Client: The target is a Bacillus UvrD/Rep helicase family protein: MTRSYRSTKEIIEFANEIIKNAEIPVGLATPVFRSGEDVKVIHAENQFTEIVKTVKHLQNADVKTIAVIGRTEDECRDIYVKLTNAGLTVNVIEANQSKYEGGISVVPVYLAKGLEFDAVLLIDVDEEHYKNTKHDAKLLYVGCTRSLHDLWIFHGGEASPLIKGLK

The starting nanobody, numbered sequentially along its chain, is: QVQLQESGGGLVQAGGSLRLSCAASGSISSPNVMGWYRQAPGKQRELVAAITVDRKPYYANSVKGRFTISRDNAANTVYLQMNSLKPEDTAVYYCNVFNLGSDDTGTDYWGQGTQVTVSS

Folding the sequences together gives this model.
């Protein structure tokens, strides 16, 4: 099944370019005629501040489910502590969880497969965390396609080679 | 500005213990997070442990059960007790304070780092 019916055309096209740039020989997902906002790629010296600003912006726009997705559990733990310390109510997605409540969730990309969120913030999408490998390209693809409507991608340092040229 | 002074690093054999400490001074926010990060050669800086003002600790999976973080709020000092050390724990360990401004601006402050070397 290569057809995506849930994410917007902009999200699917962005995610497909990651797979193409990684030269993965698989069928690309076919976008449907559902269009939305452009994918946002944010280069920020203070990634945390921009993440909080974005989360609050989405909450003010009445977005019901927001995921902050890191590559690993430890990266997610780092941002979870900081977001909670900032006074945000943040859910933790556990292994074997089949249901999640609305609001803000922090989840490593490997646990996000099979879940969907109205908005996704992919964090630390830089050359140190997401390298030019087929494995990391597949992880980013999974992260991108968890988003139904709004996709935000953050990097503090040099952008991951997997997303260079896409924004 | 926040100033951080680490101490307690050194050379230790595998299975041994070290205790790191870090005193923070200057404009430390409430709330804040204090913690320890480490960086091995050729690797990126990674979280080891963090602790909030109400003393709730958080640990990286690789150190859980072996390391214990604690803090003294009156002294603005954070500690890391490192037990059962392994060669893969070898790194420069950095003290960190994460300040949160009233406008939700988060700022990380870093110490100079202290070397921890675990020999086999």
């Amino acid at each position: 099944m290569t057809r995506s019916y849930r994410s917007t055309k902009e999200i699917i096209e962005f995610a497909n370019e990651i797979i193409k740039n990684a030269e993965i020989p698989v069928g690309l997902a076919t976008p449907v005629f559902r269009s939305g906002e452009d994918v946002k790629v944010i280069h920020a010296e203070n990634q945390f501040t921009e993440i909080v600003k974005t989360v609050k912006h989405l909450q003010n726009a009445d977005v019901k489910t927001i995921a902050v997705i890191g590559r690993t559990e430890d990266e997610c733990r780092d941002i979870y502590v900081k977001l909670t310390n900032a006074g945000l109510t943040v859910n933790v997605i556990e292994a074997n969880q089949s249901k999640y409540e609305g609001g803000i969730s922090v989840v490593p990309v490997y646990l996000a497969k099979g879940l969907e969120f109205d908005a996704v913030l992919l964090i630390d999408v830089d050359e140190e965390h997401y390298k030019n490998t087929k494995h990391d390209a597949k992880l980013l693809y999974v992260g991108c396609t968890r988003s139904l409507h709004d996709l935000w991608i953050f990097h503090g340092g040099e952008a991951s080679p997997l997303i260079k040229g896409l924004k | 500005q926040v100033q951080l002074q680490e101490s307690g690093g050194g050379l230790v054999q595998a299975g041994g213990s070290l205790r790191l400490s870090c005193a923070a001074s200057g404009s430390i926010s409430s709330p804040n997070v204090m913690g320890w990060y480490r960086q091995a050669p050729g690797k990126q800086r990674e979280l080891v442990a963090a602790i909030t003002v109400d003393r709730k600790p958080y640990y990286a999976n690789s150190v859980k059960g072996r390391f214990t973080i604690s803090r003294d709020n009156a002294a603005n000092t954070v500690y890391l007790q490192m037990n059962s050390l392994k060669p893969e724990d070898t790194a420069v360990y950095y003290c960190n304070v994460f300040n949160l401004g009233s406008d939700d601006t988060g700022t990380d402050y870093w110490g100079q780092g202290t070397q921890v070397t675990v020999s086999s």

Consultant: All structures, and all verdicts on binding, are computed rather than measured.

Client: The first candidate combines V33L in CDR1 and L100Y in CDR3. The binder's Val33 rests on target Val81 and Asn85, and its Leu100 on target Phe48 and Ala86. How is the pair predicted to fare?

Consultant: Worse, so the starting design remains the baseline. Both larger side chains keep those partners and Leu33 adds target Lys82, while binder Tyr58 leaves target Arg77. These small shifts don't clearly explain the decline, and neither substitution can be blamed alone.

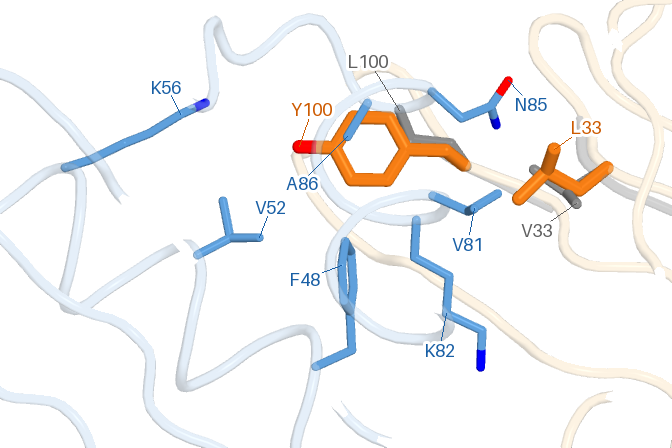
V33L and L100Y near target Phe48, Val81 and Asn85, with old side chains gray, new ones orange and target residues blue. The close-ups each come from a single predicted structure, whose polar contacts are dashed; some don't hold up in repeat predictions, and the text doesn't count them.

Client: Binder Pro31 lies against target Asn85, and the backbone of binder Gly106 hydrogen-bonds to target Asn46 and Thr49. If P31N and G106S were the only differences, would predicted binding remain the same?

Consultant: No, it would fall sharply, and no reliable pose emerges. Losing proline's rigidity or glycine's compactness and flexibility may disturb the loops, but the two effects can't be separated.

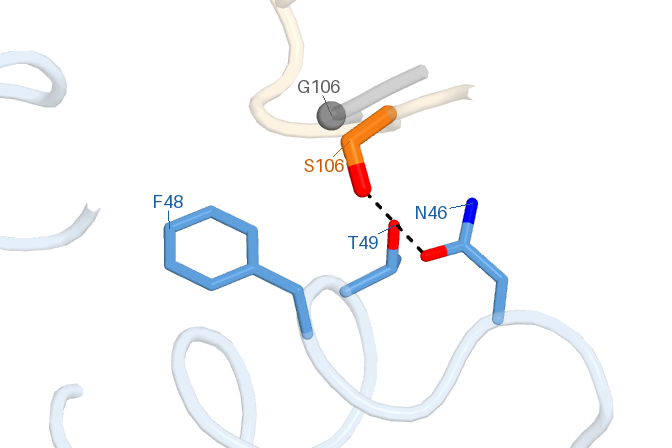
G106S beside target Asn46, Phe48 and Thr49.

Client: Next, G106V replaces that same glycine, and R55L changes a CDR2 residue with no lasting target contact. Is modelled binding impaired?

Consultant: Yes, severely. Leu55 makes no lasting contact either, and Val106 only grazes target Thr49 and Val52, without the backbone hydrogen bonds. Binder Leu100 loses target Phe48, and binder Asp108 loses its salt bridge to target Lys82. The branched valine may be displacing CDR3.

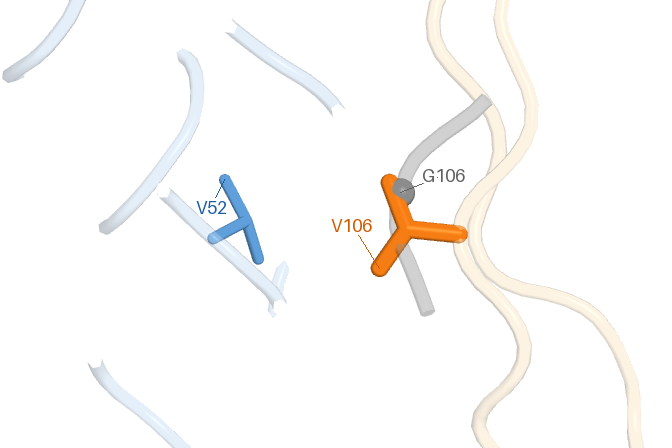
G106V near target Val52, with the old binder laid onto the new pose.

Client: Back to the binder's Pro31, on target Asn85, and its Leu100, on target Phe48 and Ala86. If I introduce P31H and L100Y, does predicted binding go down?

Consultant: No, it goes up, and this becomes the baseline. His31 forms a backbone hydrogen bond with Asn85, Tyr100 keeps leucine's partners, and binder Asp104 now packs against target Lys56. The hydrogen bond may help, and an aromatic ring may suit Phe48, though L100Y also appears in the unsuccessful first candidate.

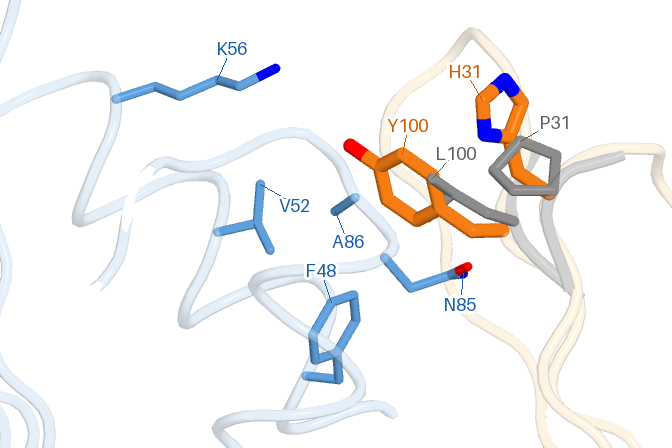
P31H and L100Y near target Phe48, Asn85 and Ala86.

Client: In CDR3, Phe98 sits against target Phe48 and Lys82. Is the target expected to be bound less tightly after F98I?

Consultant: Yes, far less tightly, with no dependable pose. Isoleucine is also hydrophobic, so the site probably needs the broad, flat ring, which can lie against both another ring and lysine's hydrocarbon stem.

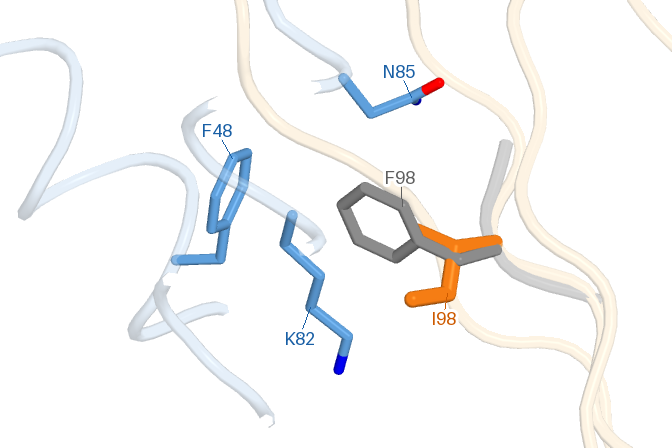
F98I near target Phe48 and Lys82, with the variant laid onto the earlier design's pose.

Client: Tyr58 in CDR2 touches target Tyr80 and Val81. How does Y58V compare with the baseline in the predictions?

Consultant: It fares about equally, and the tyrosine stays. Val58 keeps only Val81, while binder Gln44 gains packing against target Glu128. The ring's contact with Tyr80 seems dispensable here.

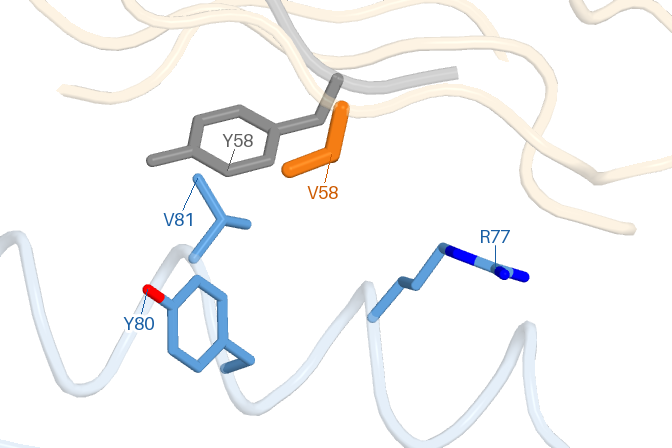
Y58V beside target Arg77, Tyr80 and Val81.

Client: The next candidate has V33L, D54N, R55G and S102P. Of the old residues, only Val33 steadily touches the target, at Val81 and Asn85. Would computed binding stay the same?

Consultant: No, it would increase, and all four join the baseline. Leu33 adds target Lys82, although binder Leu47 leaves target Asp78, and binder Tyr59 and Asn61 lose hydrogen bonds to target Arg77 and Glu73, respectively. Leucine's reach may help, or glycine and proline may favor useful loop shapes, but no one substitution can take the credit.

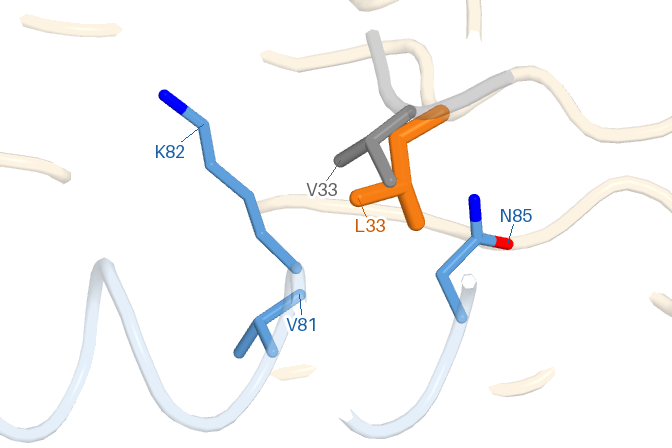
V33L beside target Val81, Lys82 and Asn85.

Client: Now take L33F, D104E, G106T and D108G. Leu33 touches target Val81, Lys82 and Asn85. Asp104 contacts target Thr49 and Val52 and pairs with Lys56, Gly106 bonds to target Asn46 and Thr49, and Asp108 pairs with target Lys82. Is predicted binding impaired?

Consultant: Yes, greatly, and the binder can't be placed with confidence. Glycine at 108 cannot form the side-chain salt bridge, and the other three add bulk at existing contacts. Any of these could be responsible.

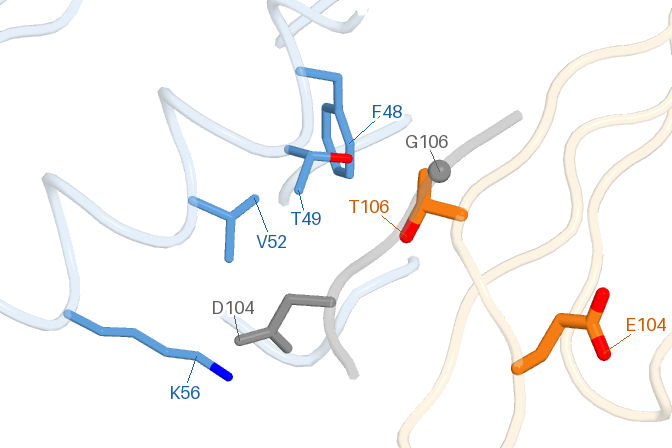
G106T and D104E near target Thr49, Val52 and Lys56, with the variant laid onto the earlier design's pose.

Client: Binder Tyr58 touches target Val81. In CDR3, Phe98 and Tyr100 share target Phe48, and Thr105 just brushes target Asn46 and Thr49. If I introduce Y58A, F98Y, Y100V and T105L, does modelled binding go down?

Consultant: Yes, it drops steeply, leaving no trustworthy pose. One partner of Phe48 gains a hydroxyl and the other loses its ring, which may spoil that hydrophobic cluster, though the remaining substitutions could contribute.

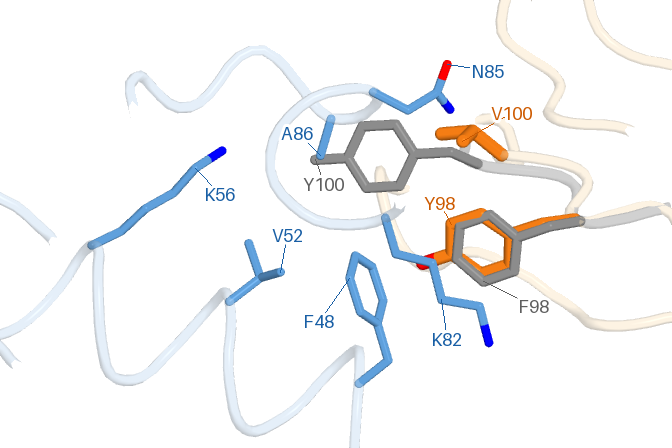
F98Y and Y100V near target Phe48, Lys82 and Ala86, with the variant laid onto the earlier design's pose.

Client: F98Q, Y100M, D104W and G106S replace the CDR3 residues that hold target Phe48, Lys56, Asn46 and Thr49. Is the target expected to be bound less tightly?

Consultant: Yes, much less, again without a credible pose. Two rings, a negative charge and the glycine go at once, so several anchors probably fail together.

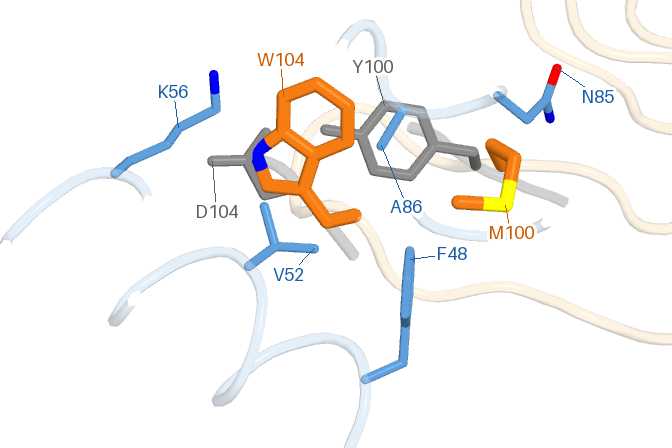
D104W and Y100M near target Phe48, Val52 and Lys56.

Client: Binder Tyr100 rests on target Phe48 and Ala86. How is Y100E alone predicted to fare?

Consultant: It fares worse. Glu100 hydrogen-bonds to target Asn85 and the backbone of Ala86 and packs against both, but gives up Phe48. Polar contacts apparently don't repay the lost hydrophobic packing, perhaps because a carboxylate is costly to pull out of water.

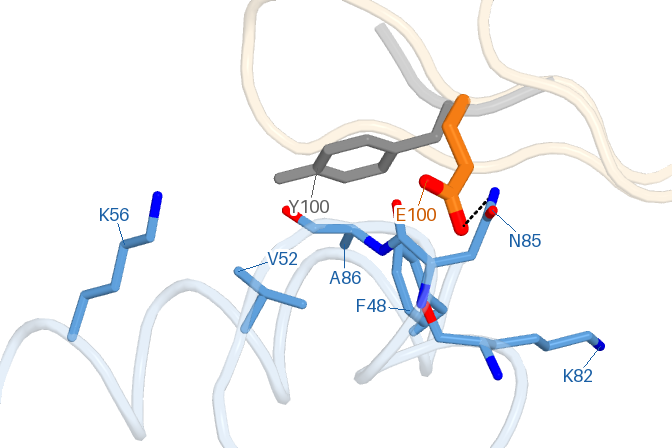
Y100E near target Phe48, Asn85 and Ala86.

Client: Y100L and G106V change that tyrosine and the glycine bonded to target Asn46 and Thr49. With only those differences, would computed binding remain the same?

Consultant: No, it would decrease. Val106 keeps the backbone bonds this time and presses against target Asn46 and Phe48, while Leu100 touches only target Ala86. Binder Asp108 loses its salt bridge to target Lys82. Both candidates with Val106 lose that bridge and position 100's contact with Phe48, suggesting that valine fits at its neighbors' expense.

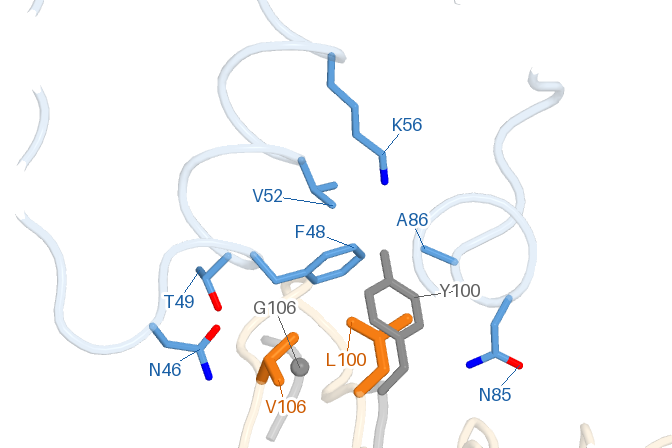
G106V and Y100L near target Asn46, Phe48, Thr49 and Ala86.

Client: Asn99 in CDR3 has no persistent contact with the target. Is predicted binding impaired by N99L?

Consultant: Not at all; it's enhanced, and N99L enters the baseline. Leu99 has no persistent contact either, but binder Tyr58 gains a hydrogen bond to target Asn85. Binder Tyr100 also packs against Asn85 and hydrogen-bonds to the backbone of target Lys82. The effect looks indirect: leucine may settle the loop so that the aromatic side chains are better placed.

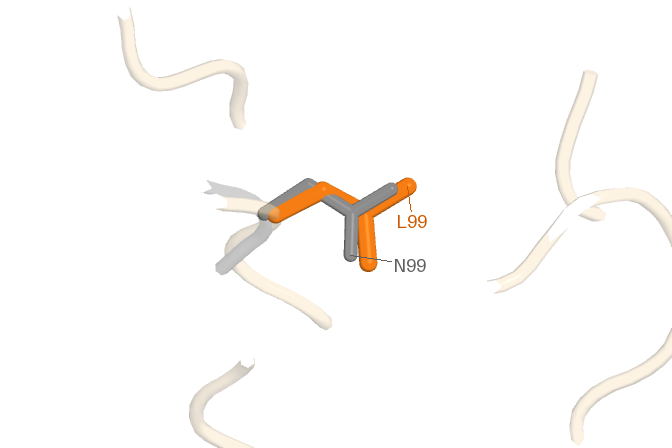
N99L, with no target residue close enough to be drawn.

Client: So binder Tyr58 now touches target Val81 and Asn85, and binder Tyr100 touches target Phe48, Lys82, Asn85 and Ala86. If I introduce Y58F and Y100L, does modelled binding go down?

Consultant: Yes, it drops. Phe58 lies against target Tyr80, Val81 and Thr84, and Leu100 keeps Phe48 and Ala86, but both tyrosine hydrogen bonds vanish. Binder His31 gains packing against Asn85, while binder Leu33 and Asp104 lose theirs against target Lys82 and Lys56. The hydroxyls probably matter, though their separate shares are unknown.

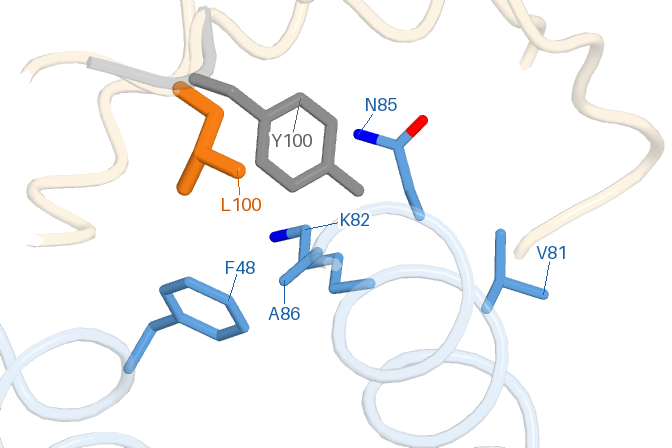
Y100L near target Phe48, Lys82, Asn85 and Ala86.

Client: Binder Asp104 rests against target Val52 and Lys56 and forms a salt bridge with the lysine. Is the target expected to be bound less tightly after D104Q?

Consultant: No, about equally tightly, so the baseline keeps aspartate. Gln104 hydrogen-bonds to Lys56, and binder Thr105 settles against target Thr49. A neutral polar partner seems able to stand in for the charge.

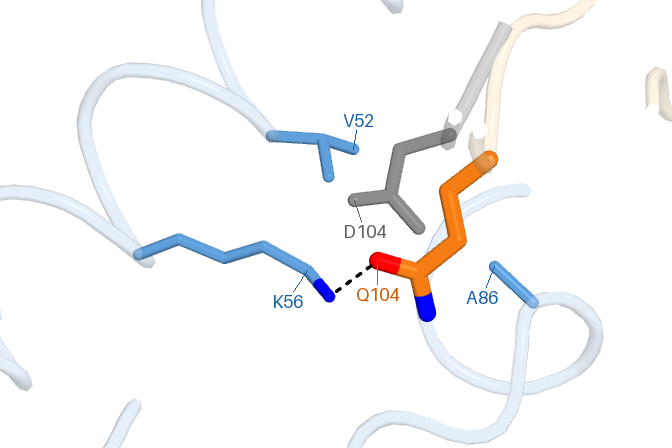
D104Q near target Val52 and Lys56.

Client: Which design is best overall?

Consultant: The one carrying P31H, V33L, D54N, R55G, N99L, L100Y and S102P. It is predicted to bind far better than the start, and its interface is modelled with confidence. Its sequence is: QVQLQESGGGLVQAGGSLRLSCAASGSISSHNLMGWYRQAPGKQRELVAAITVNGKPYYANSVKGRFTISRDNAANTVYLQMNSLKPEDTAVYYCNVFLYGPDDTGTDYWGQGTQVTVSS

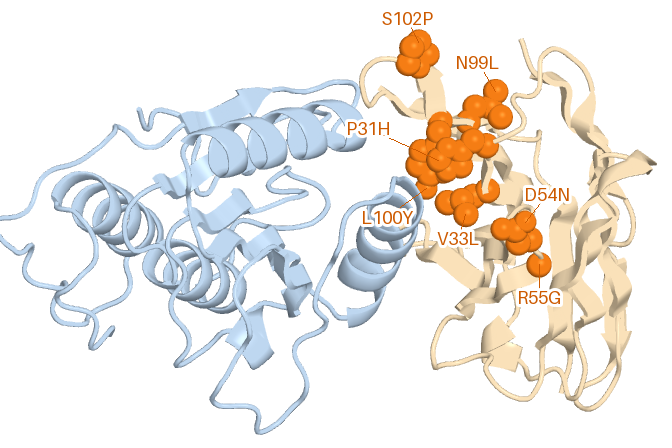
The whole final complex, with the target pale blue, the binder pale orange and side chains that differ from the start as orange spheres.

Client: What does this target want from a binder?

Consultant: The predictions favor aromatic packing around target Phe48 and Lys82, from phenylalanine at binder position 98 and tyrosine at 100. Along the target helix bearing Val81 and Asn85, the best design mixes packing and hydrogen bonds through its His31, Leu33 and Tyr58, although valine is tolerated at 58 in an earlier baseline. Leucine at binder position 99 appears to help without steady contact of its own.

Around that core, they favor a binder glycine at 106, with its backbone bonded to target Asn46 and Thr49, an aspartate at 108 facing target Lys82, and aspartate or glutamine at 104 facing target Lys56. The binder's Tyr37, Gln44 and Asn61 hydrogen-bond to target Asp78, Glu128 and Arg77, respectively, but no candidate tests them.

They argue against trading the ring at 98 for isoleucine, placing glutamate at 100, or removing the tyrosines at 58 and 100 together. Every candidate with a side chain at 106 also does worse, though always alongside other substitutions.